A binder for this site on a ubiquitin-like protein from Marseilleviridae had to cover a hydrophobic surface of strands and flanking helices while accommodating the lysines, arginines and glutamates around it. Burying nonpolar side chains is favorable only if their shapes fit, and taking a charged group out of water is costly unless it finds a partner.

The target had this sequence: MLSDEEKTKIHSILKRRFPERVAVIFYPFRGESYLSKEKFIIHKDTSFAHTMAEVRKYCPSGKTLTVVSSQKRRPLLMTKTMGELVQEHEDNDQILCLLYSEESTFGSFQESERL

The starting design was a minibinder of 70 residues: SEEEMREADRQFSRIAEEAFANEESPPEPAAILIEENSGASESLIFHMYSILWDIILQVARVEIEKEKNQ

The two are predicted to dock like this:
């Protein structure tokens, strides 16, 4: 997981160089990493559905890809833009940290949030 | 197009690393691909941005380590 110090340094570069883009990082949840690429810089107006279609290309055939936000541990709506998602799920405006797993539920926290 | 992806990886990584070594910002992948008069696919541009992410993280970590060792 990125440290707060790392996020601050990365955000400084992104804000100066790529102000219209969101940096996304995928972390495996309780499992081994199976995405061949886990880091992406995506235009803030790109939909989450489009983002996931591209990310899917780095996912092995036969693996399920279920995603929640790392900080809020909540599902993300496919119709939201990347810019909207970072504002809803992070304390910054350009770095979105996500968890991925083959499981359709992320154990207790997904069940607890639905209840 | 896998060979194209590997060549793009090598070219962009070198350009980005040289830019950061000279304390410059790396160019945007789309601008690079247009200048080389290549038919940039959306997937290739997406891929090149993932490389840029890795380089930015590496630069940030190196800067943090330098500050710890002062």

All structures and binding outcomes here were computed by a predictive model, not measured. The starting binder met the target mainly through its third helix. Each mutant carried one edit to the running best, initially the starting design, and was compared with it.

The edit L52W enlarged a leucine in the binder's third helix that lay against the target's Phe18 and Ile41. The mutant ranked about the same. Trp52 kept the contact with Phe18 but not Ile41, and the binder's Glu28 and Trp53 lost contact with the target's Phe18 and Val24, respectively. The extra bulk apparently bought nothing, and leucine stayed.

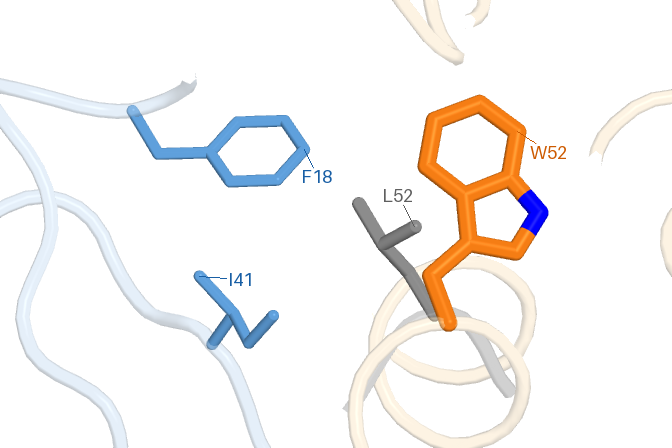
L52W is shown with the target's Phe18 and Ile41, with the old side chain gray, the new one orange and target residues blue. The close-ups each come from a single predicted structure, whose polar contacts are dashed; the discussion ignores those that don't recur across predictions.

Binder Asp54, on the same helix, formed a salt bridge with the target's Lys39, and D54E lengthened it by one methylene group. Predicted binding was essentially unchanged. Glu54 kept the bridge and also rested against the lysine, while the binder's Trp53 lost a hydrogen bond to the backbone of target Phe40. Either acid seemed adequate, and the edit was not kept.

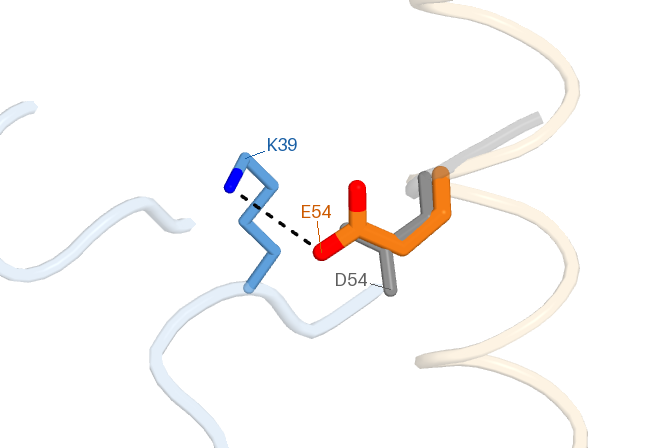
D54E is shown beside the target's Lys39.

In H47P, proline replaced a third-helix histidine that touched the target's Lys37. This mutant came out behind in the prediction and was dropped. It could not be placed reliably on the target, so its contacts were unknown. Proline lacks the amide hydrogen needed for helical hydrogen bonding and may have distorted the main binding helix.

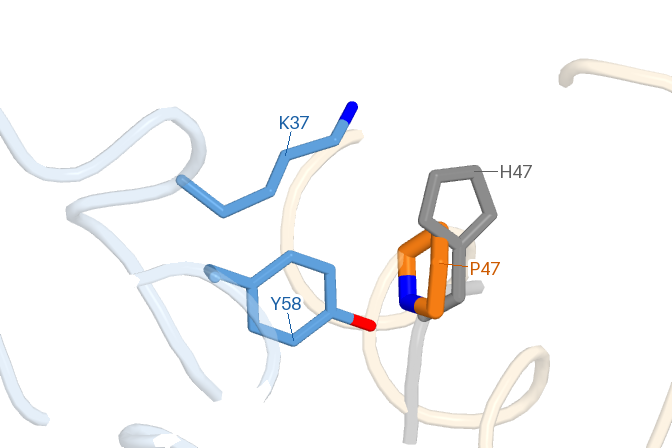
H47P is shown with the target's Lys37 and Tyr58.

Early in the third helix, Glu42 made a hydrogen bond to the target's His50 and sat near the like charge of its Glu54. E42Q exchanged the acid for an amide, and the ranking hardly moved. Gln42 only grazed Glu54. The target's Arg17 gained a contact with binder Phe20 but lost its hydrogen bond to binder Ser25. Relief of repulsion may have been offset by the lost bonds, and glutamate was retained.

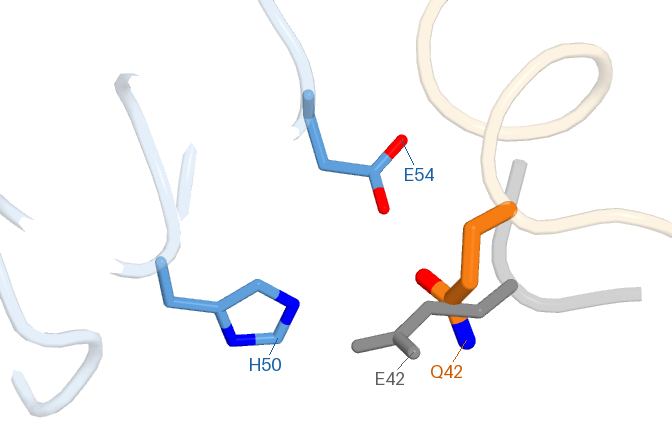
E42Q is shown with the target's His50 and Glu54.

The edit W53F reduced the ring size in the middle of the third helix. Trp53 had touched the target's Leu2, Ile10, Ala23, Val24, Ile25, Lys39, Phe40 and Ile41, with hydrogen bonding to the backbone of Val24 and Phe40. The modelled interaction became far stronger, and this mutant became the running best.

Phe53 gave up Leu2, Val24 and the hydrogen bonds but kept the other contacts. In the binder's second helix, Glu28 and Glu35 formed salt bridges with target Arg17, which parted from binder Ser25, and Ala31 replaced Glu28 against target Phe18. The smaller ring probably let the whole binder settle more comfortably, even though the residue itself touched less.

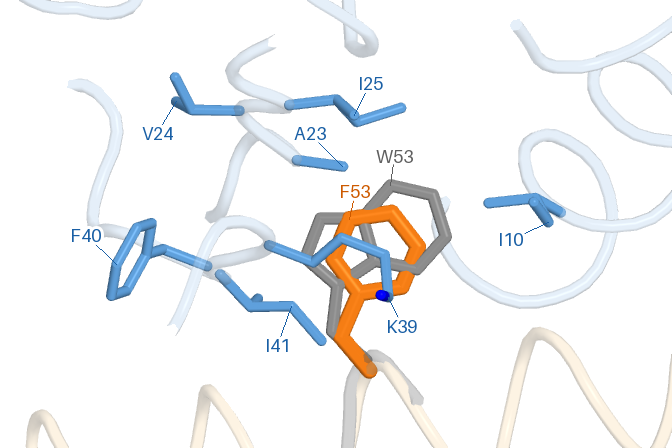
W53F is shown among the target's Ile10, Ala23, Val24, Ile25, Lys39, Phe40 and Ile41.

Ile32, in the binder's second helix, had no lasting contact with the target when I32R gave it a positive charge. The prediction put the mutant level with the running best. Arg32 merely brushed the target's Arg17, which suggested that the position was too peripheral to matter much. The edit was set aside.

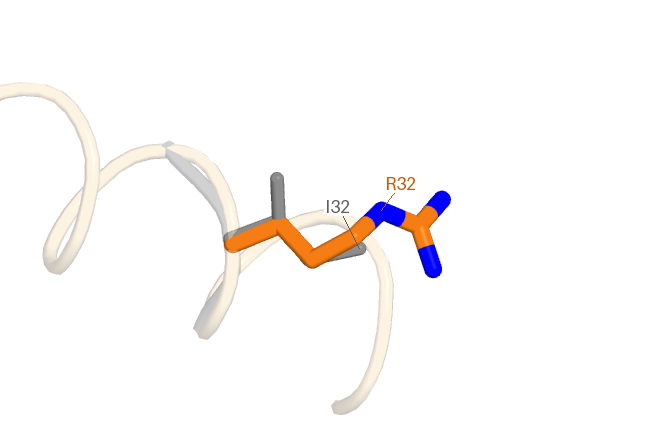
I32R is shown with no target residue near enough to draw.

E23D shortened an acidic residue in a binder loop that likewise had no steady partner on the target. The mutant ranked far worse and was discarded. Asp23 formed salt bridges with the target's Arg16 and Arg17, but the binder's Glu28 and Glu35 lost theirs to Arg17, and its Ala31 left target Phe18. The loop appeared to gain its ion pairs at the expense of the second helix.

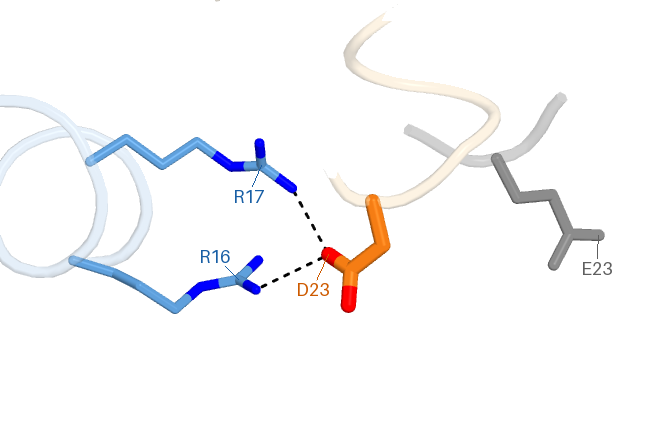
E23D is shown with the target's Arg16 and Arg17, with the old binder laid onto the new pose.

Late in the third helix, Ile64 rested on the target's Glu5, Glu6 and Lys9. I64T made it smaller and more polar, with no appreciable effect on predicted binding. Thr64 touched only Glu5, while the binder's Glu63 came against Lys9, perhaps compensating. Isoleucine remained.

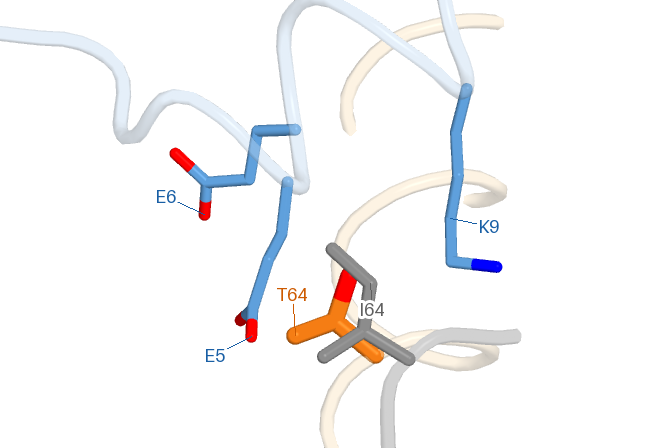
I64T is shown with the target's Glu5, Glu6 and Lys9.

The edit I51L moved the branch point of a third-helix side chain that only skimmed the target's Lys37. The mutant came out ahead in the prediction and was carried forward. Leu51 made the same faint contact, but binder Ser50 gained a hydrogen bond to the backbone of target Lys39, and binder Phe53 lost touch with target Ile10. Leucine suits helices better than the beta-branched isoleucine, so the benefit may have come indirectly through the helix.

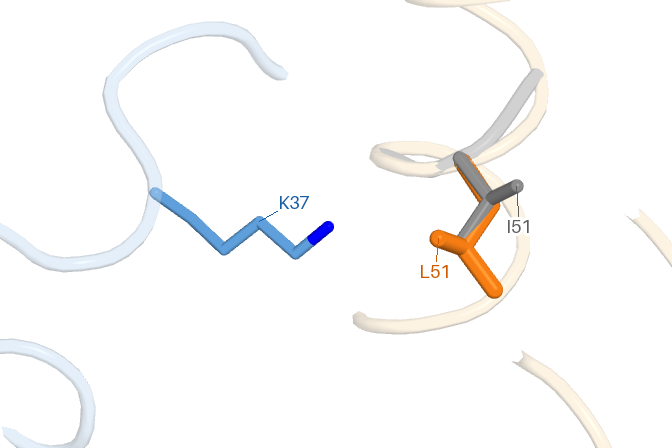
I51L is shown beside the target's Lys37.

Leu57 of the third helix lay against the target's Leu2 and Lys39, and L57M made it longer and more flexible. The modelled interaction was about as strong as before. Met57 additionally reached target Ile10, as did binder Phe53, but binder Ile56 left target Phe18. Gains and losses may have cancelled, and the running best stood.

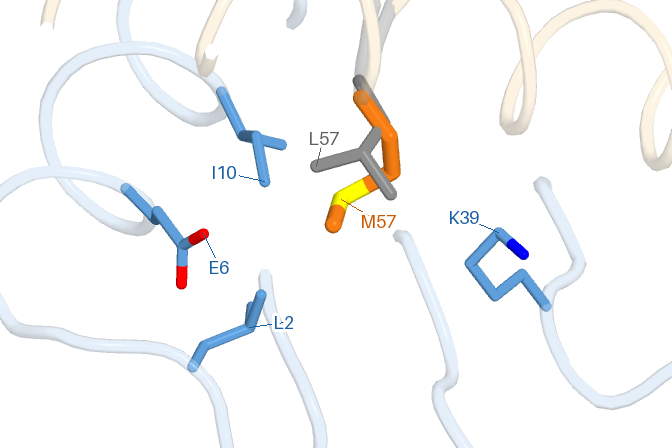
L57M is shown with the target's Leu2, Glu6, Ile10 and Lys39.

Q70N shortened the binder's C-terminal glutamine, which had no consistent contact with the target. The two designs ranked alike. Asn70 found no partner either, as might be expected at a loose chain end, and the edit was not retained.

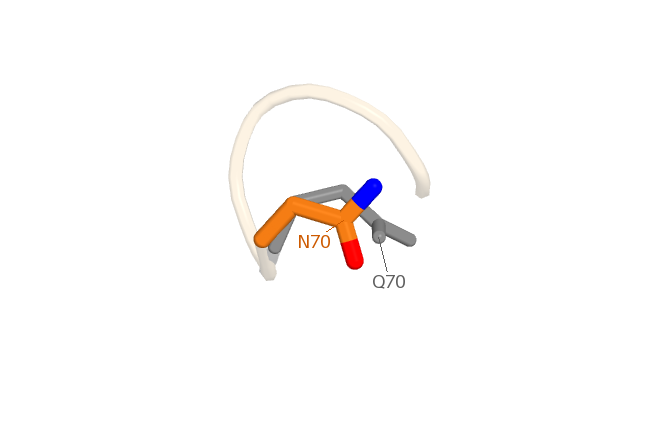
Q70N is shown with no target residue within drawing range.

Tyr49 of the third helix touched the target's Phe18, Arg21 and Ile41 and made a hydrogen bond to Arg21. Replacing it with a small aliphatic residue, in Y49V, was predicted to impair binding. Val49 lay against the target's Phe40 and Ile41, with a main-chain hydrogen bond to Ile41, but reached neither Phe18 nor Arg21. The binder also lost its salt bridges to target Arg17. Tyrosine's length and hydroxyl probably helped to orient the binder, and it was kept.

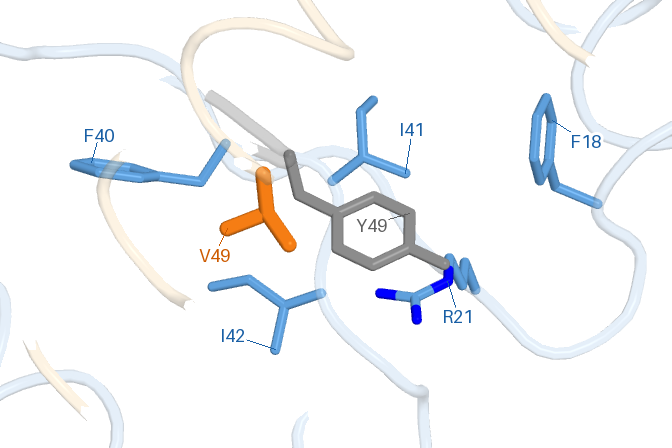
Y49V is shown with the target's Phe18, Arg21, Phe40, Ile41 and Ile42.

F53S removed the binder ring that contacted the target's Ala23, Ile25, Lys39, Phe40 and Ile41. The mutant came out roughly even in the prediction, so phenylalanine stayed. Ser53 still touched Lys39 and Ile41 and formed a hydrogen bond to the backbone of Lys39, which may have repaid the lost packing. An aromatic ring thus seemed dispensable here, supporting the idea that tryptophan had been too bulky.

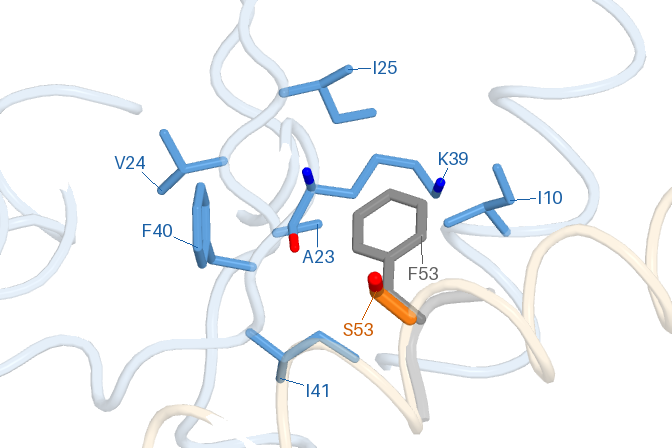
F53S is shown among the target's Ile10, Ala23, Val24, Ile25, Lys39, Phe40 and Ile41.

The edit F46Y added a hydroxyl to a third-helix ring nestled among the target's Phe40, Ile42, Glu54, Val55 and Tyr58. The modelled interaction became weaker, and the edit was rejected. Tyr46 kept Ile42 and Glu54 but exchanged the others for His50 and Thr51. The binder's Ser43 and His47 lost their hydrogen bonds to target Glu54 and Tyr58, respectively. The hydroxyl probably fitted poorly in this largely nonpolar pocket and displaced the ring.

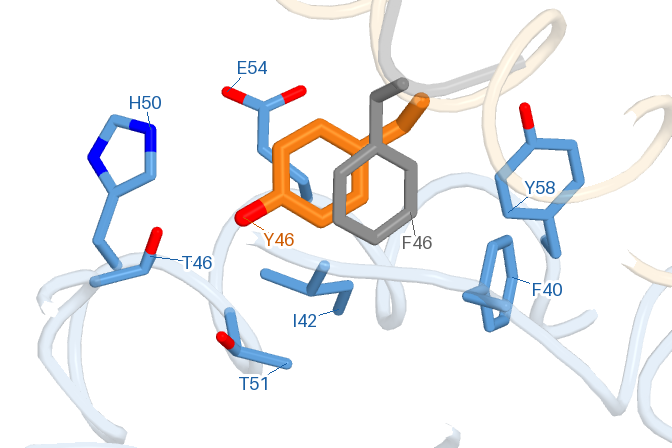
F46Y is shown with the target's Phe40, Ile42, His50, Thr51, Glu54 and Tyr58.

F53D placed a carboxylate where the binder's Phe53 met the target's Ala23, Ile25, Lys39, Phe40 and Ile41. This mutant fell far behind in the prediction and was not kept. Asp53 touched Lys39 and Ile41 and made a hydrogen bond to the backbone of Phe40. Since serine had been tolerated with similar contacts, the likely penalty was the burial of a charge rather than the loss of the ring.

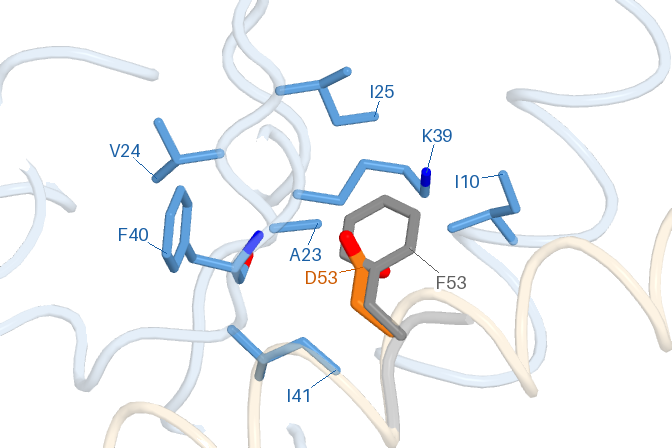
F53D is shown among the target's Ile10, Ala23, Val24, Ile25, Lys39, Phe40 and Ile41.

Pro27, in the binder's second helix, made no persistent contact with the target. Its replacement by valine, P27V, was predicted to improve binding and gave the new running best. Val27 lay against the target's Ile13 and Phe18, and probably helped by covering more of the hydrophobic patch that the third helix already touched.

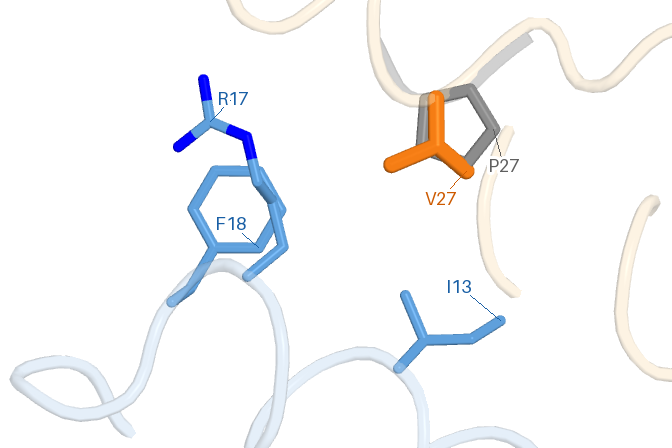
P27V is shown with the target's Ile13, Arg17 and Phe18.

I56V trimmed one carbon from a third-helix residue in contact with the target's Ile10, Ile13 and Phe18. The ranking was much the same, and isoleucine stayed. Val56 traded Phe18 for target Leu14. Among other shifts, a salt bridge formed between binder Glu63 and target Lys9, while that between binder Asp54 and target Lys39 disappeared. The interface seemed to rearrange without net benefit.

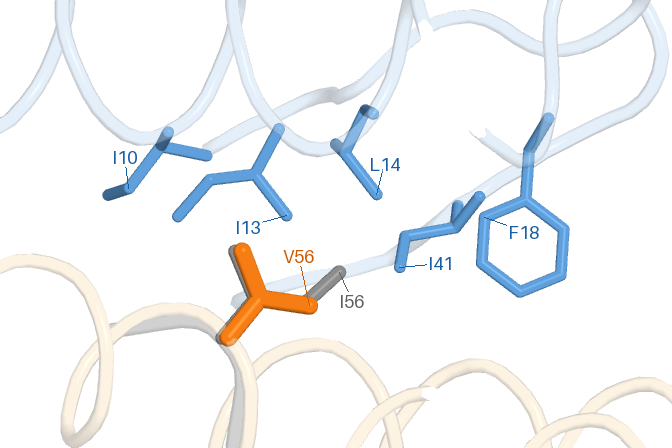
I56V is shown with the target's Ile10, Ile13, Leu14, Phe18 and Ile41.

In E42P, proline replaced the binder glutamate that sat near the target's similarly charged Glu54. The mutant ranked neither clearly better nor worse and was not adopted. Pro42 had no stable contact with the target. Proline was probably tolerated here, unlike at binder position 47, because the beginning of a helix has less need of the amide hydrogen.

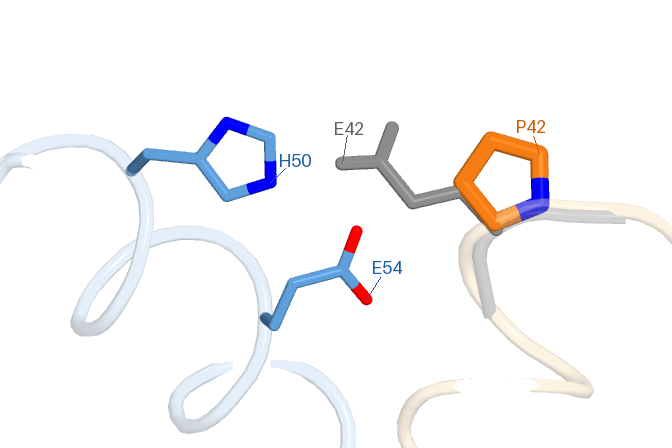
E42P is shown with the target's His50 and Glu54.

The best design overall was P27V/I51L/W53F, which ranked far better than the start and had a confidently predicted interface. Its sequence was: SEEEMREADRQFSRIAEEAFANEESPVEPAAILIEENSGASESLIFHMYSLLFDIILQVARVEIEKEKNQ

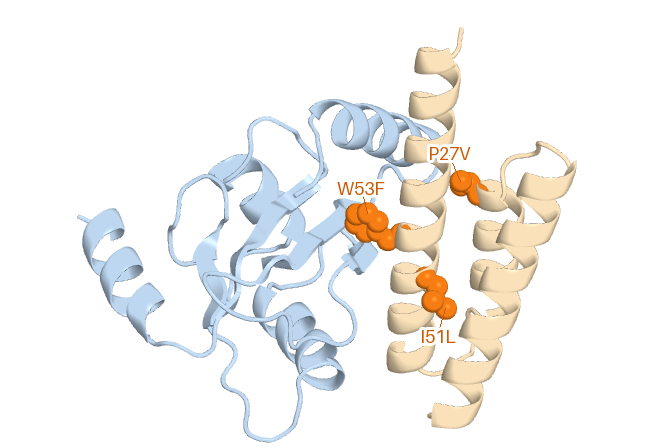
The whole final complex is shown with the target pale blue, the binder pale orange and the side chains that differ from the start as orange spheres.

The predictions favored a binder that laid a continuous helix across the target's hydrophobic surface. On that helix, position 46 did better with phenylalanine than with tyrosine in the pocket around target Phe40, Val55 and Tyr58, and position 49 did better with a tyrosine reaching target Phe18 and Arg21 than with valine. Binder position 53 called for an uncharged residue smaller than tryptophan, with phenylalanine and serine both serving, and leucine was preferred to isoleucine at 51. Aliphatic side chains sufficed at 52, 56 and 57.

In the binder's second helix, the predictions favored valine at 27 against target Ile13 and Phe18, along with acids at 28 and 35 paired with target Arg17. Binder positions 32, 42, 54, 64 and 70 were indifferent to the edits tried. The features to avoid were excess bulk or a buried carboxylate at 53, a hydroxyl on the ring at 46, proline within the body of the binding helix, and a loop acid placed to compete with the second helix for the target's Arg17.